Substitutions in a minibinder against a bacterial HD domain-containing protein

The target is a bacterial HD domain-containing protein, possibly a single domain of it: MENYIEKMQKHIHNGRSEEMENRIERLRKYIDEILLNMKDTQERRCGYIHLYGVSQTCAFIALKRNLDFELATMVGMLHDLHSYKAMNTENHAEHGAVWARQILDELSLTTENETDLICSAIRNHSSKATTHSAFDEVLKDADVLQHYLYNPLFPVMEHEKCRLQNLLTEFGIK

The starting binder has 80 residues: MKKYTLDEALERALEAINANPSLSSLSESERRSLALSVVSGIGGDEVSEEKLEELLYMLKESEGSSPETIKFQIINYFRS

The predicted pose of the binder on its target:
């Protein structure tokens, strides 16, 4: 019998156009170019850890919730790319969403519906006290979890504590 | 919404660093360097009250962390 992993690989592969082939790796190459061109090595290190850390965490949470984990991988890699490129946190969710659409369109990585979904998640992700769509909540949760997992001895921000606790409960960690 | 200049944010960050017992071994020069680094890490020409409150909390409540570790944590948080 076909196992879960083999079934998911067939599902992803069968649903894609030629331009979308290997789109995760194509996106990684694009992001890697941006990060490697950063001059501040500490900022570059943070960029690699945060963007790919949130990307993998998004994928894992999406898997748990039976949501599109390939799309979640992409949203995690894109969500704060603008703030690392611009080295500015002003309105970063809105700027991030605008730039994510430009990248996805330029590289022809997603359908319009997929692009809308990714951009919505990025635009909403800083609103951690509000609940949006199930896919939007994946990125918010991944972001909060990455903050904790990056250094669990560091203080958890007060407004993130409830979301973090709910995540740990969902995954049976307590 | 209340905003702080970078100089005001720097002064407040330095006060928080001075108040943190885990950072008591830092020289005055090291404390000033850390304050500059973390305020610069937020970016922009001004700091909102909300971002400043978060920054000050992280500075006051960090335990056993080096200045470099604190800087990385703050960048990781604010650039997310």
């Amino acid at each position: 019998m076909e196992n879960y992993i083999e079934k998911m690989q067939k599902h992803i592969h069968n649903g894609r156009s030629e331009e979308m082939e290997n789109r995760i790796e194509r996106l990684r190459k694009y992001i890697d170019e941006i990060l490697l061109n950063m001059k501040d090595t500490q900022e570059r290190r943070c960029g690699y850890i945060h963007l790919y850390g949130v990307s993998q965490t998004c994928a894992f949470i999406a898997l748990k919730r039976n949501l599109d984990f390939e799309l979640a991988t992409m949203v995690g890699m894109l969500h704060d790319l603008h703030s690392y490129k611009a080295m500015n946190t002003e309105n970063h969710a809105e700027h991030g969403a605008v730039w994510a659409r430009q990248i996805l369109d330029e590289l022809s990585l997603t359908t319009e519906n997929e692009t809308d979904l990714i951009c919505s998640a990025i635009r909403n992700h800083s609103s951690k006290a509000t609940t949006h769509s199930a896919f939007d909540e994946v990125l918010k949760d991944a972001d909060v979890l990455q903050h904790y997992l990056y250094n669990p001895l560091f203080p958890v921000m007060e407004h993130e504590k409830c979301r973090l606790q709910n995540l740990l409960t969902e995954f049976g960690i307590k | 919404m209340k905003k702080y200049t970078l100089d005001e944010a720097l002064e407040r960050a330095l006060e928080a660093i001075n108040a943190n017992p885990s950072l008591s071994s830092l020289s005055e020069s090291e404390r000033r360097s850390l304050a500059l680094s973390v305020v610069s890490g937020i970016g922009g020409d001004e700091v909102s009250e909300e971002k400043l409150e978060e920054l000050l909390y992280m500075l006051k409540e960090s335990e056993g962390s080096s200045p470099e570790t604190i800087k990385f944590q703050i960048i990781n948080y604010f650039r997310s």

Every effect comes from comparing predicted interfaces, so structures and outcomes alike are computed, not measured.

Problem: What does N76G+F78I, in the binder's fourth helix, do to the starting design?

Solution: Predicted affinity falls. Binder N76 hydrogen-bonds to target H50 and Q146 and rests against Y150, whereas glycine only grazes this site. Binder residue 78 hardly reaches target T89 in either form. Emptying position 76 is the likelier cause, though the substitutions are not tested separately.

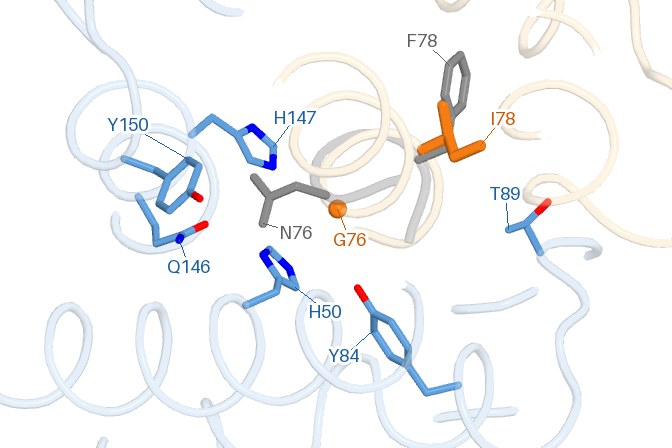
N76G+F78I, with old side chains in gray, new ones in orange and target residues, including H50, T89, Q146 and Y150, in blue. These views use one predicted model apiece and draw its polar contacts as dashes; a bond that most other predictions lack is treated as absent in the text.

Problem: How does Q73A, in the same helix, fare?

Solution: Predicted affinity is essentially unchanged, and the start remains the running best. Alanine meets target Y150 and F154 as glutamine does, suggesting that the longer side chain adds little.

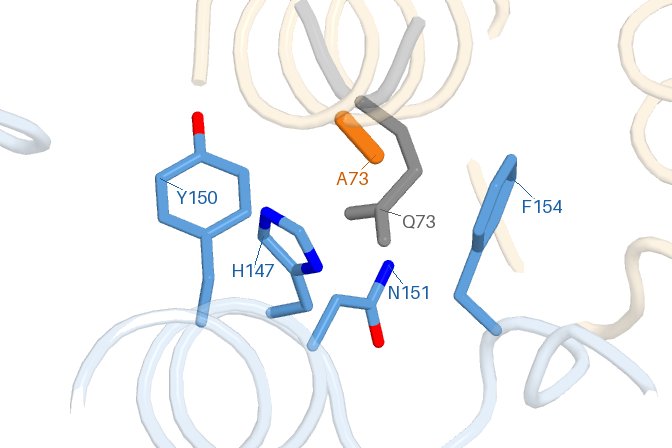
Q73A beside target Y150, N151 and F154.

Problem: What follows from F72N+Y77L, also in the fourth helix?

Solution: Predicted affinity is far lower. Binder F72 ordinarily lies against target Q42, R45, C46 and Y150, while binder Y77 contacts target H147 and M157 and hydrogen-bonds to H159. The variant cannot be placed reliably, so its contacts are unknown. Probably at least one aromatic ring is an anchor.

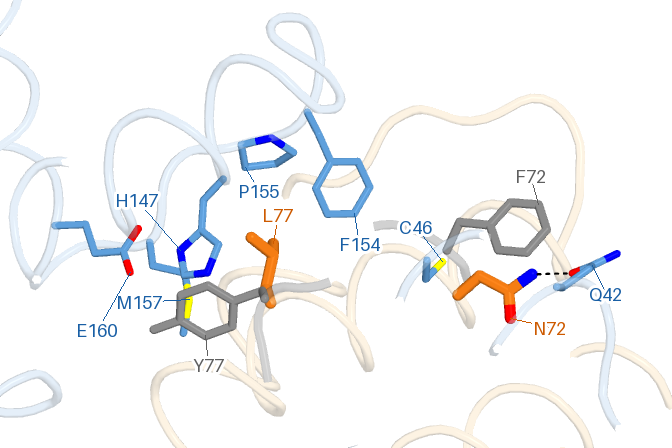
F72N+Y77L with target residues including Q42, C46, H147 and M157.

Problem: What is the effect of S62L, in the loop after the binder's third helix?

Solution: Predicted affinity stays about level. Either side chain touches target F154, but the binder shifts, gaining contacts with target M87 and E43 while losing hydrogen bonds to T89. These changes may cancel out, and the substitution is not kept.

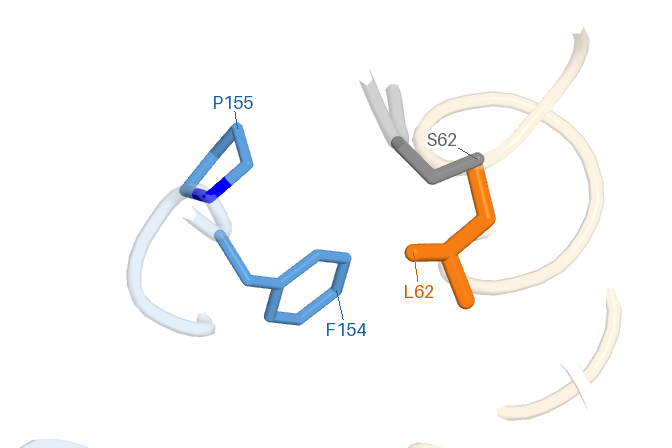
S62L near target F154 and P155.

Problem: What happens with Q73S?

Solution: Predicted affinity rises, making this variant the running best. Serine keeps the contacts with target Y150 and F154 and adds a hydrogen bond to N151. Binder I74 also settles against target F154, but it does so with Q73A too, so the small, well-placed hydroxyl is the more plausible explanation.

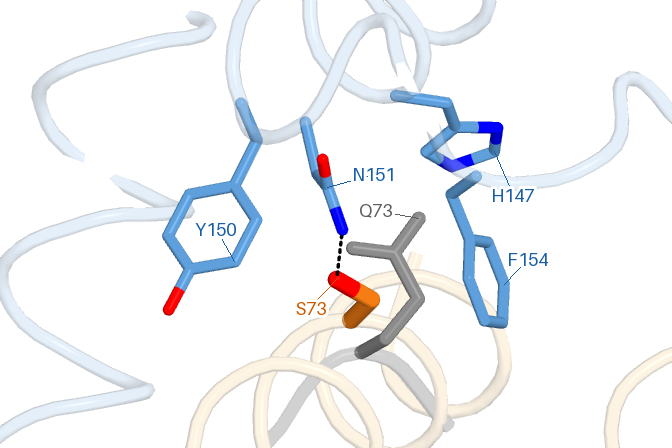
Q73S beside target Y150, N151 and F154.

Problem: With Q73S carried forward, what does R79N do at the end of the fourth helix?

Solution: It lowers predicted affinity. Binder R79 forms a salt bridge with target E43, hydrogen-bonds to the S83 backbone and lies along Y84 and M87. Asparagine only leans on target S83 and Y84, apparently lacking the reach and charge to do more.

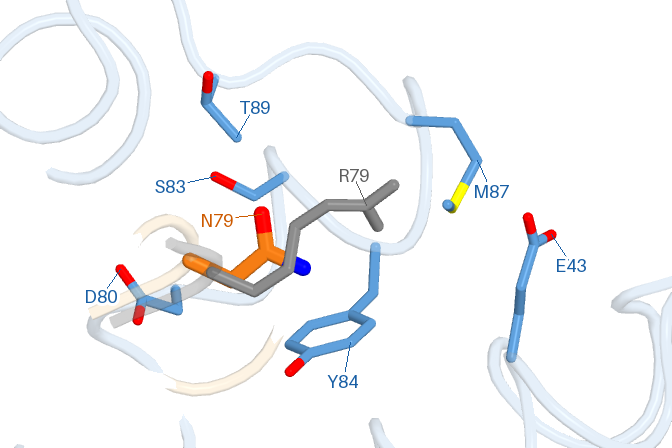
R79N with target E43, S83, Y84 and M87.

Problem: How does R79W compare with the running best?

Solution: Predicted affinity falls steeply. Tryptophan touches target S83 and Y84 but gives up E43 and M87. A bulky neutral ring seems a poor replacement for a flexible, positively charged side chain.

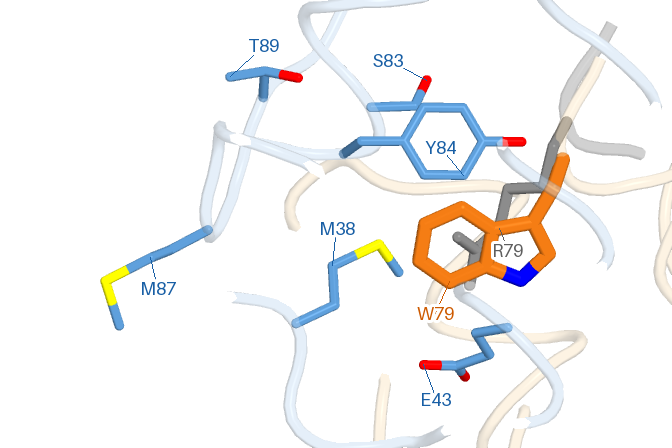
R79W with target E43, S83, Y84 and M87.

Problem: What comes of E54M+E61Y, in the binder's third helix?

Solution: Predicted affinity is much lower. Binder residue 54 still meets target M157, and residue 61 still meets target P155, so the contacts do not explain the result. Two negative charges disappear together, and neither substitution can be singled out.

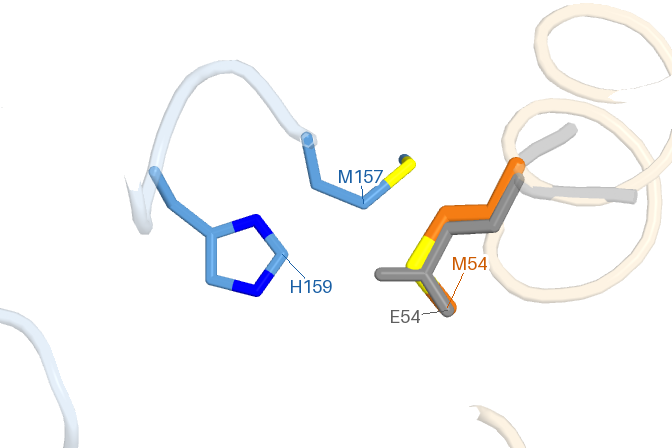
E54M near target M157 and H159.

Problem: What does I74L+R79A do in the fourth helix?

Solution: It brings a large fall in predicted affinity. Leucine preserves the contact with target F154. Alanine touches target Y84 and hydrogen-bonds through its backbone to S83, but loses E43 and M87. That loss matches the other R79 variants, although I74L may contribute.

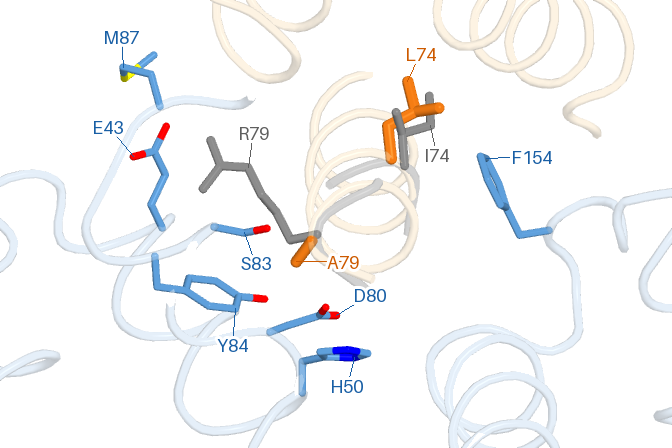
I74L+R79A with target E43, S83, Y84, M87 and F154.

Problem: How does the binder respond to S73K?

Solution: Its predicted affinity falls sharply. Lysine reaches the backbone of target H147 with a hydrogen bond, but forfeits the bond to N151 and the contact with Y150. Binder I74 also leaves target F154. A long, charged side chain may be hard to accommodate here.

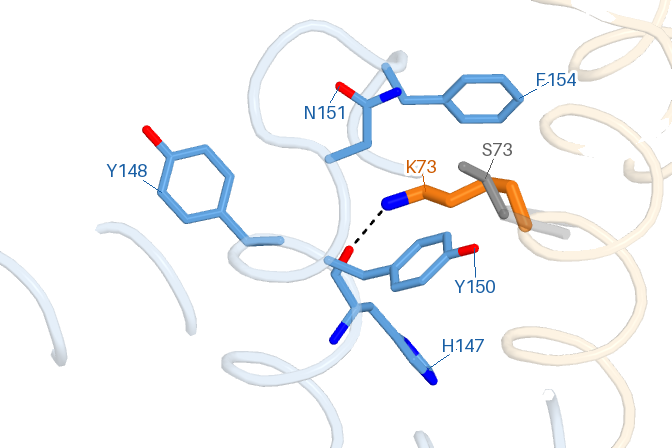
S73K among target H147, Y150, N151 and F154.

Problem: What about E68Y, early in the fourth helix?

Solution: Predicted affinity hardly moves, so E68 stays. Glutamate only brushes target R45 in the running best, whereas tyrosine hydrogen-bonds to it and also contacts Q42. However, binder K71 loses its hydrogen bond to target Q42 and binder F72 leaves target R45, perhaps offsetting the gain.

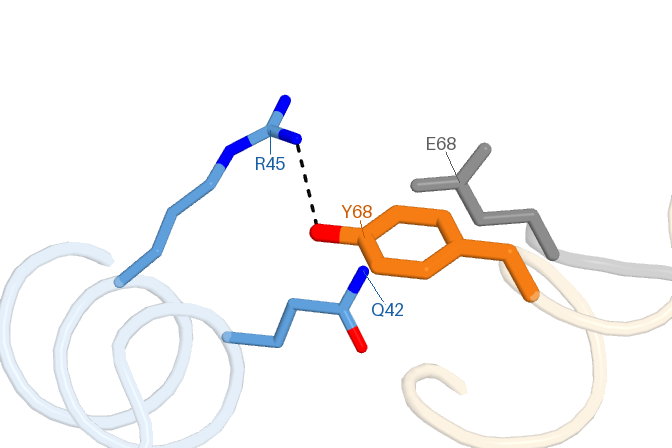
E68Y next to target Q42 and R45.

Problem: What does K3S do near the binder's N terminus?

Solution: Predicted affinity is much the same, and the substitution is set aside. Lysine only skims target E90 and serine makes no lasting contact, so there is probably little to lose.

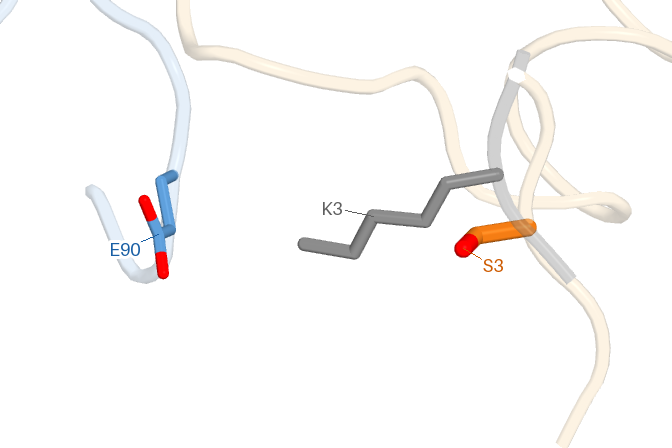
K3S with target E90.

Problem: How does N76D turn out?

Solution: Predicted affinity is lower. Aspartate retains the hydrogen bond to target H50 but loses the one to Q146, along with the Y150 contact. Reduced packing, also seen with glycine, could be responsible, as could the cost of partly burying a charge.

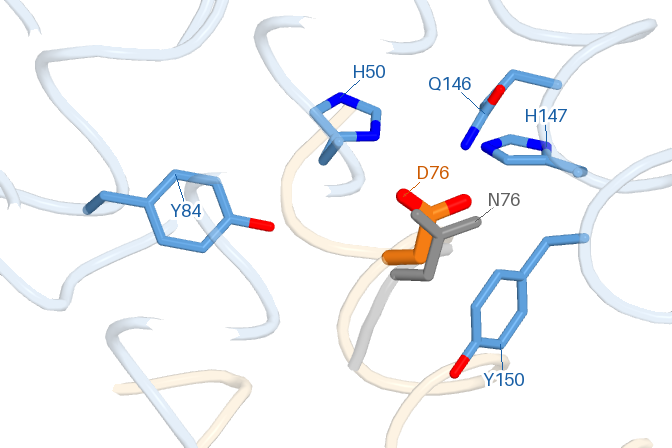
N76D beside target H50, Q146 and Y150.

Problem: What results from G41A+M58Q, in the binder's second and third helices?

Solution: Predicted affinity is higher, and both substitutions join Q73S in the running best. Binder residue 41 trades a faint contact with target E43 for one with T89, while Q58 lies against target F154 and M157 as methionine does. The contacts offer no clear reason. Alanine might steady its helix, or glutamine might suit a partly exposed site, but neither is tested alone.

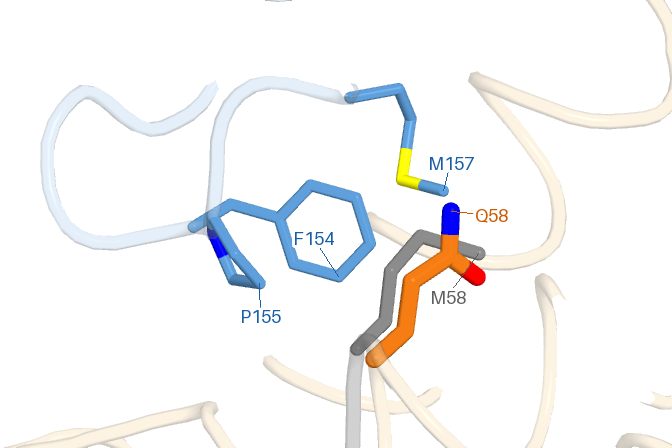
M58Q near target F154, P155 and M157.

Problem: What is the effect of A13S, in the binder's first helix?

Solution: Predicted affinity holds steady, and the running best keeps A13. Neither side chain has a persistent contact with the target, which fits the outcome.

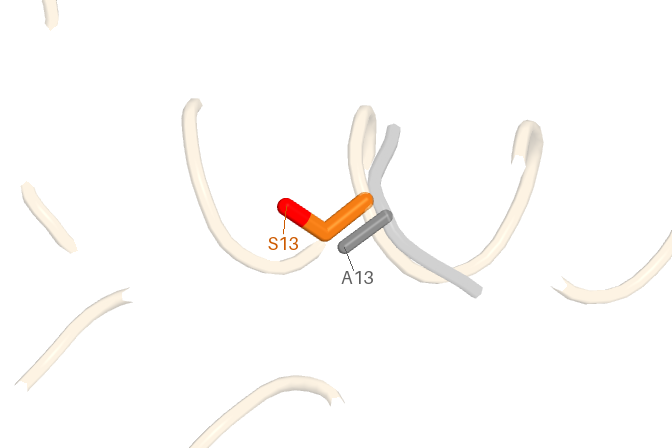
A13S, with no target residue close enough to be drawn.

Problem: What happens with N76I?

Solution: Predicted affinity rises, and this variant becomes the running best. Isoleucine gives up the hydrogen bonds to target H50 and Q146 and nestles against C46, I49, H50 and Y150. Nearby, binder Y77 gains contact with target F154, and binder S80 a hydrogen bond to target H50. Together with the glycine and aspartate variants, this suggests that filling this partly nonpolar site can outweigh asparagine's hydrogen bonds.

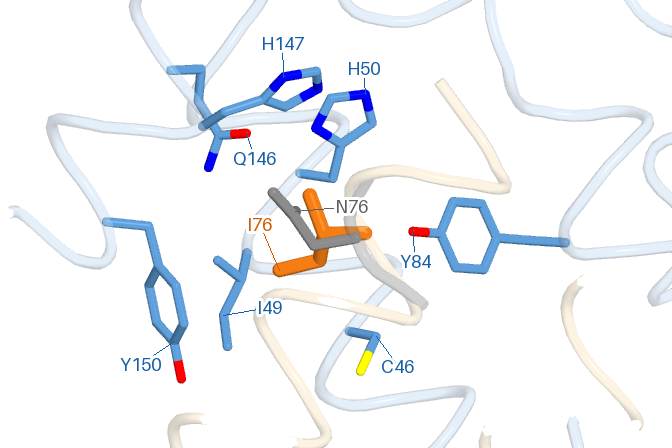
N76I among target C46, I49, H50, Q146 and Y150.

The best design overall carries G41A+M58Q+Q73S+N76I, with a confidently modelled interface and far higher predicted affinity than the start: MKKYTLDEALERALEAINANPSLSSLSESERRSLALSVVSAIGGDEVSEEKLEELLYQLKESEGSSPETIKFSIIIYFRS

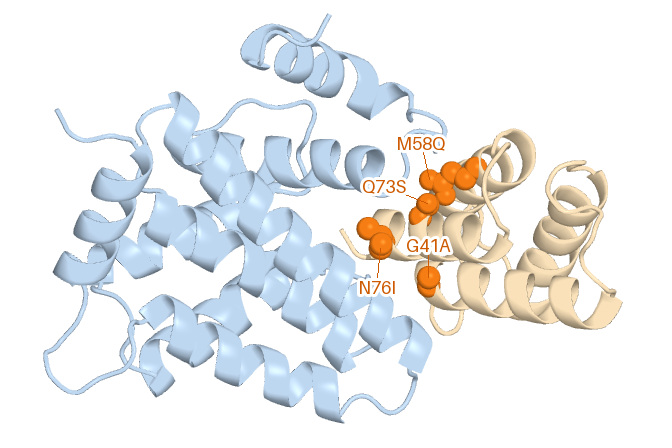
The whole final complex, with the target pale blue, the binder pale orange and side chains that differ from the start as orange spheres.

The predictions favor a binder whose fourth helix carries most of the interface. At binder position 76 they prefer a branched hydrophobic side chain against target C46, I49, H50 and Y150. Position 73 does best with a small serine that hydrogen-bonds to target N151, and position 79 with an arginine reaching target E43 and M87. The binder's aromatic F72 and Y77 appear worth keeping, though they are tested only together.

Around this core, the binder's third helix covers target F154, P155 and M157, with Q58 favored in combination with binder A41. Binder S80, which is never varied, hydrogen-bonds to target H50, H92, D143 and H147. The predictions argue against aspartate at binder position 76, lysine at 73 and the neutral replacements tried at 79, as well as the pairs N76G+F78I, F72N+Y77L and E54M+E61Y.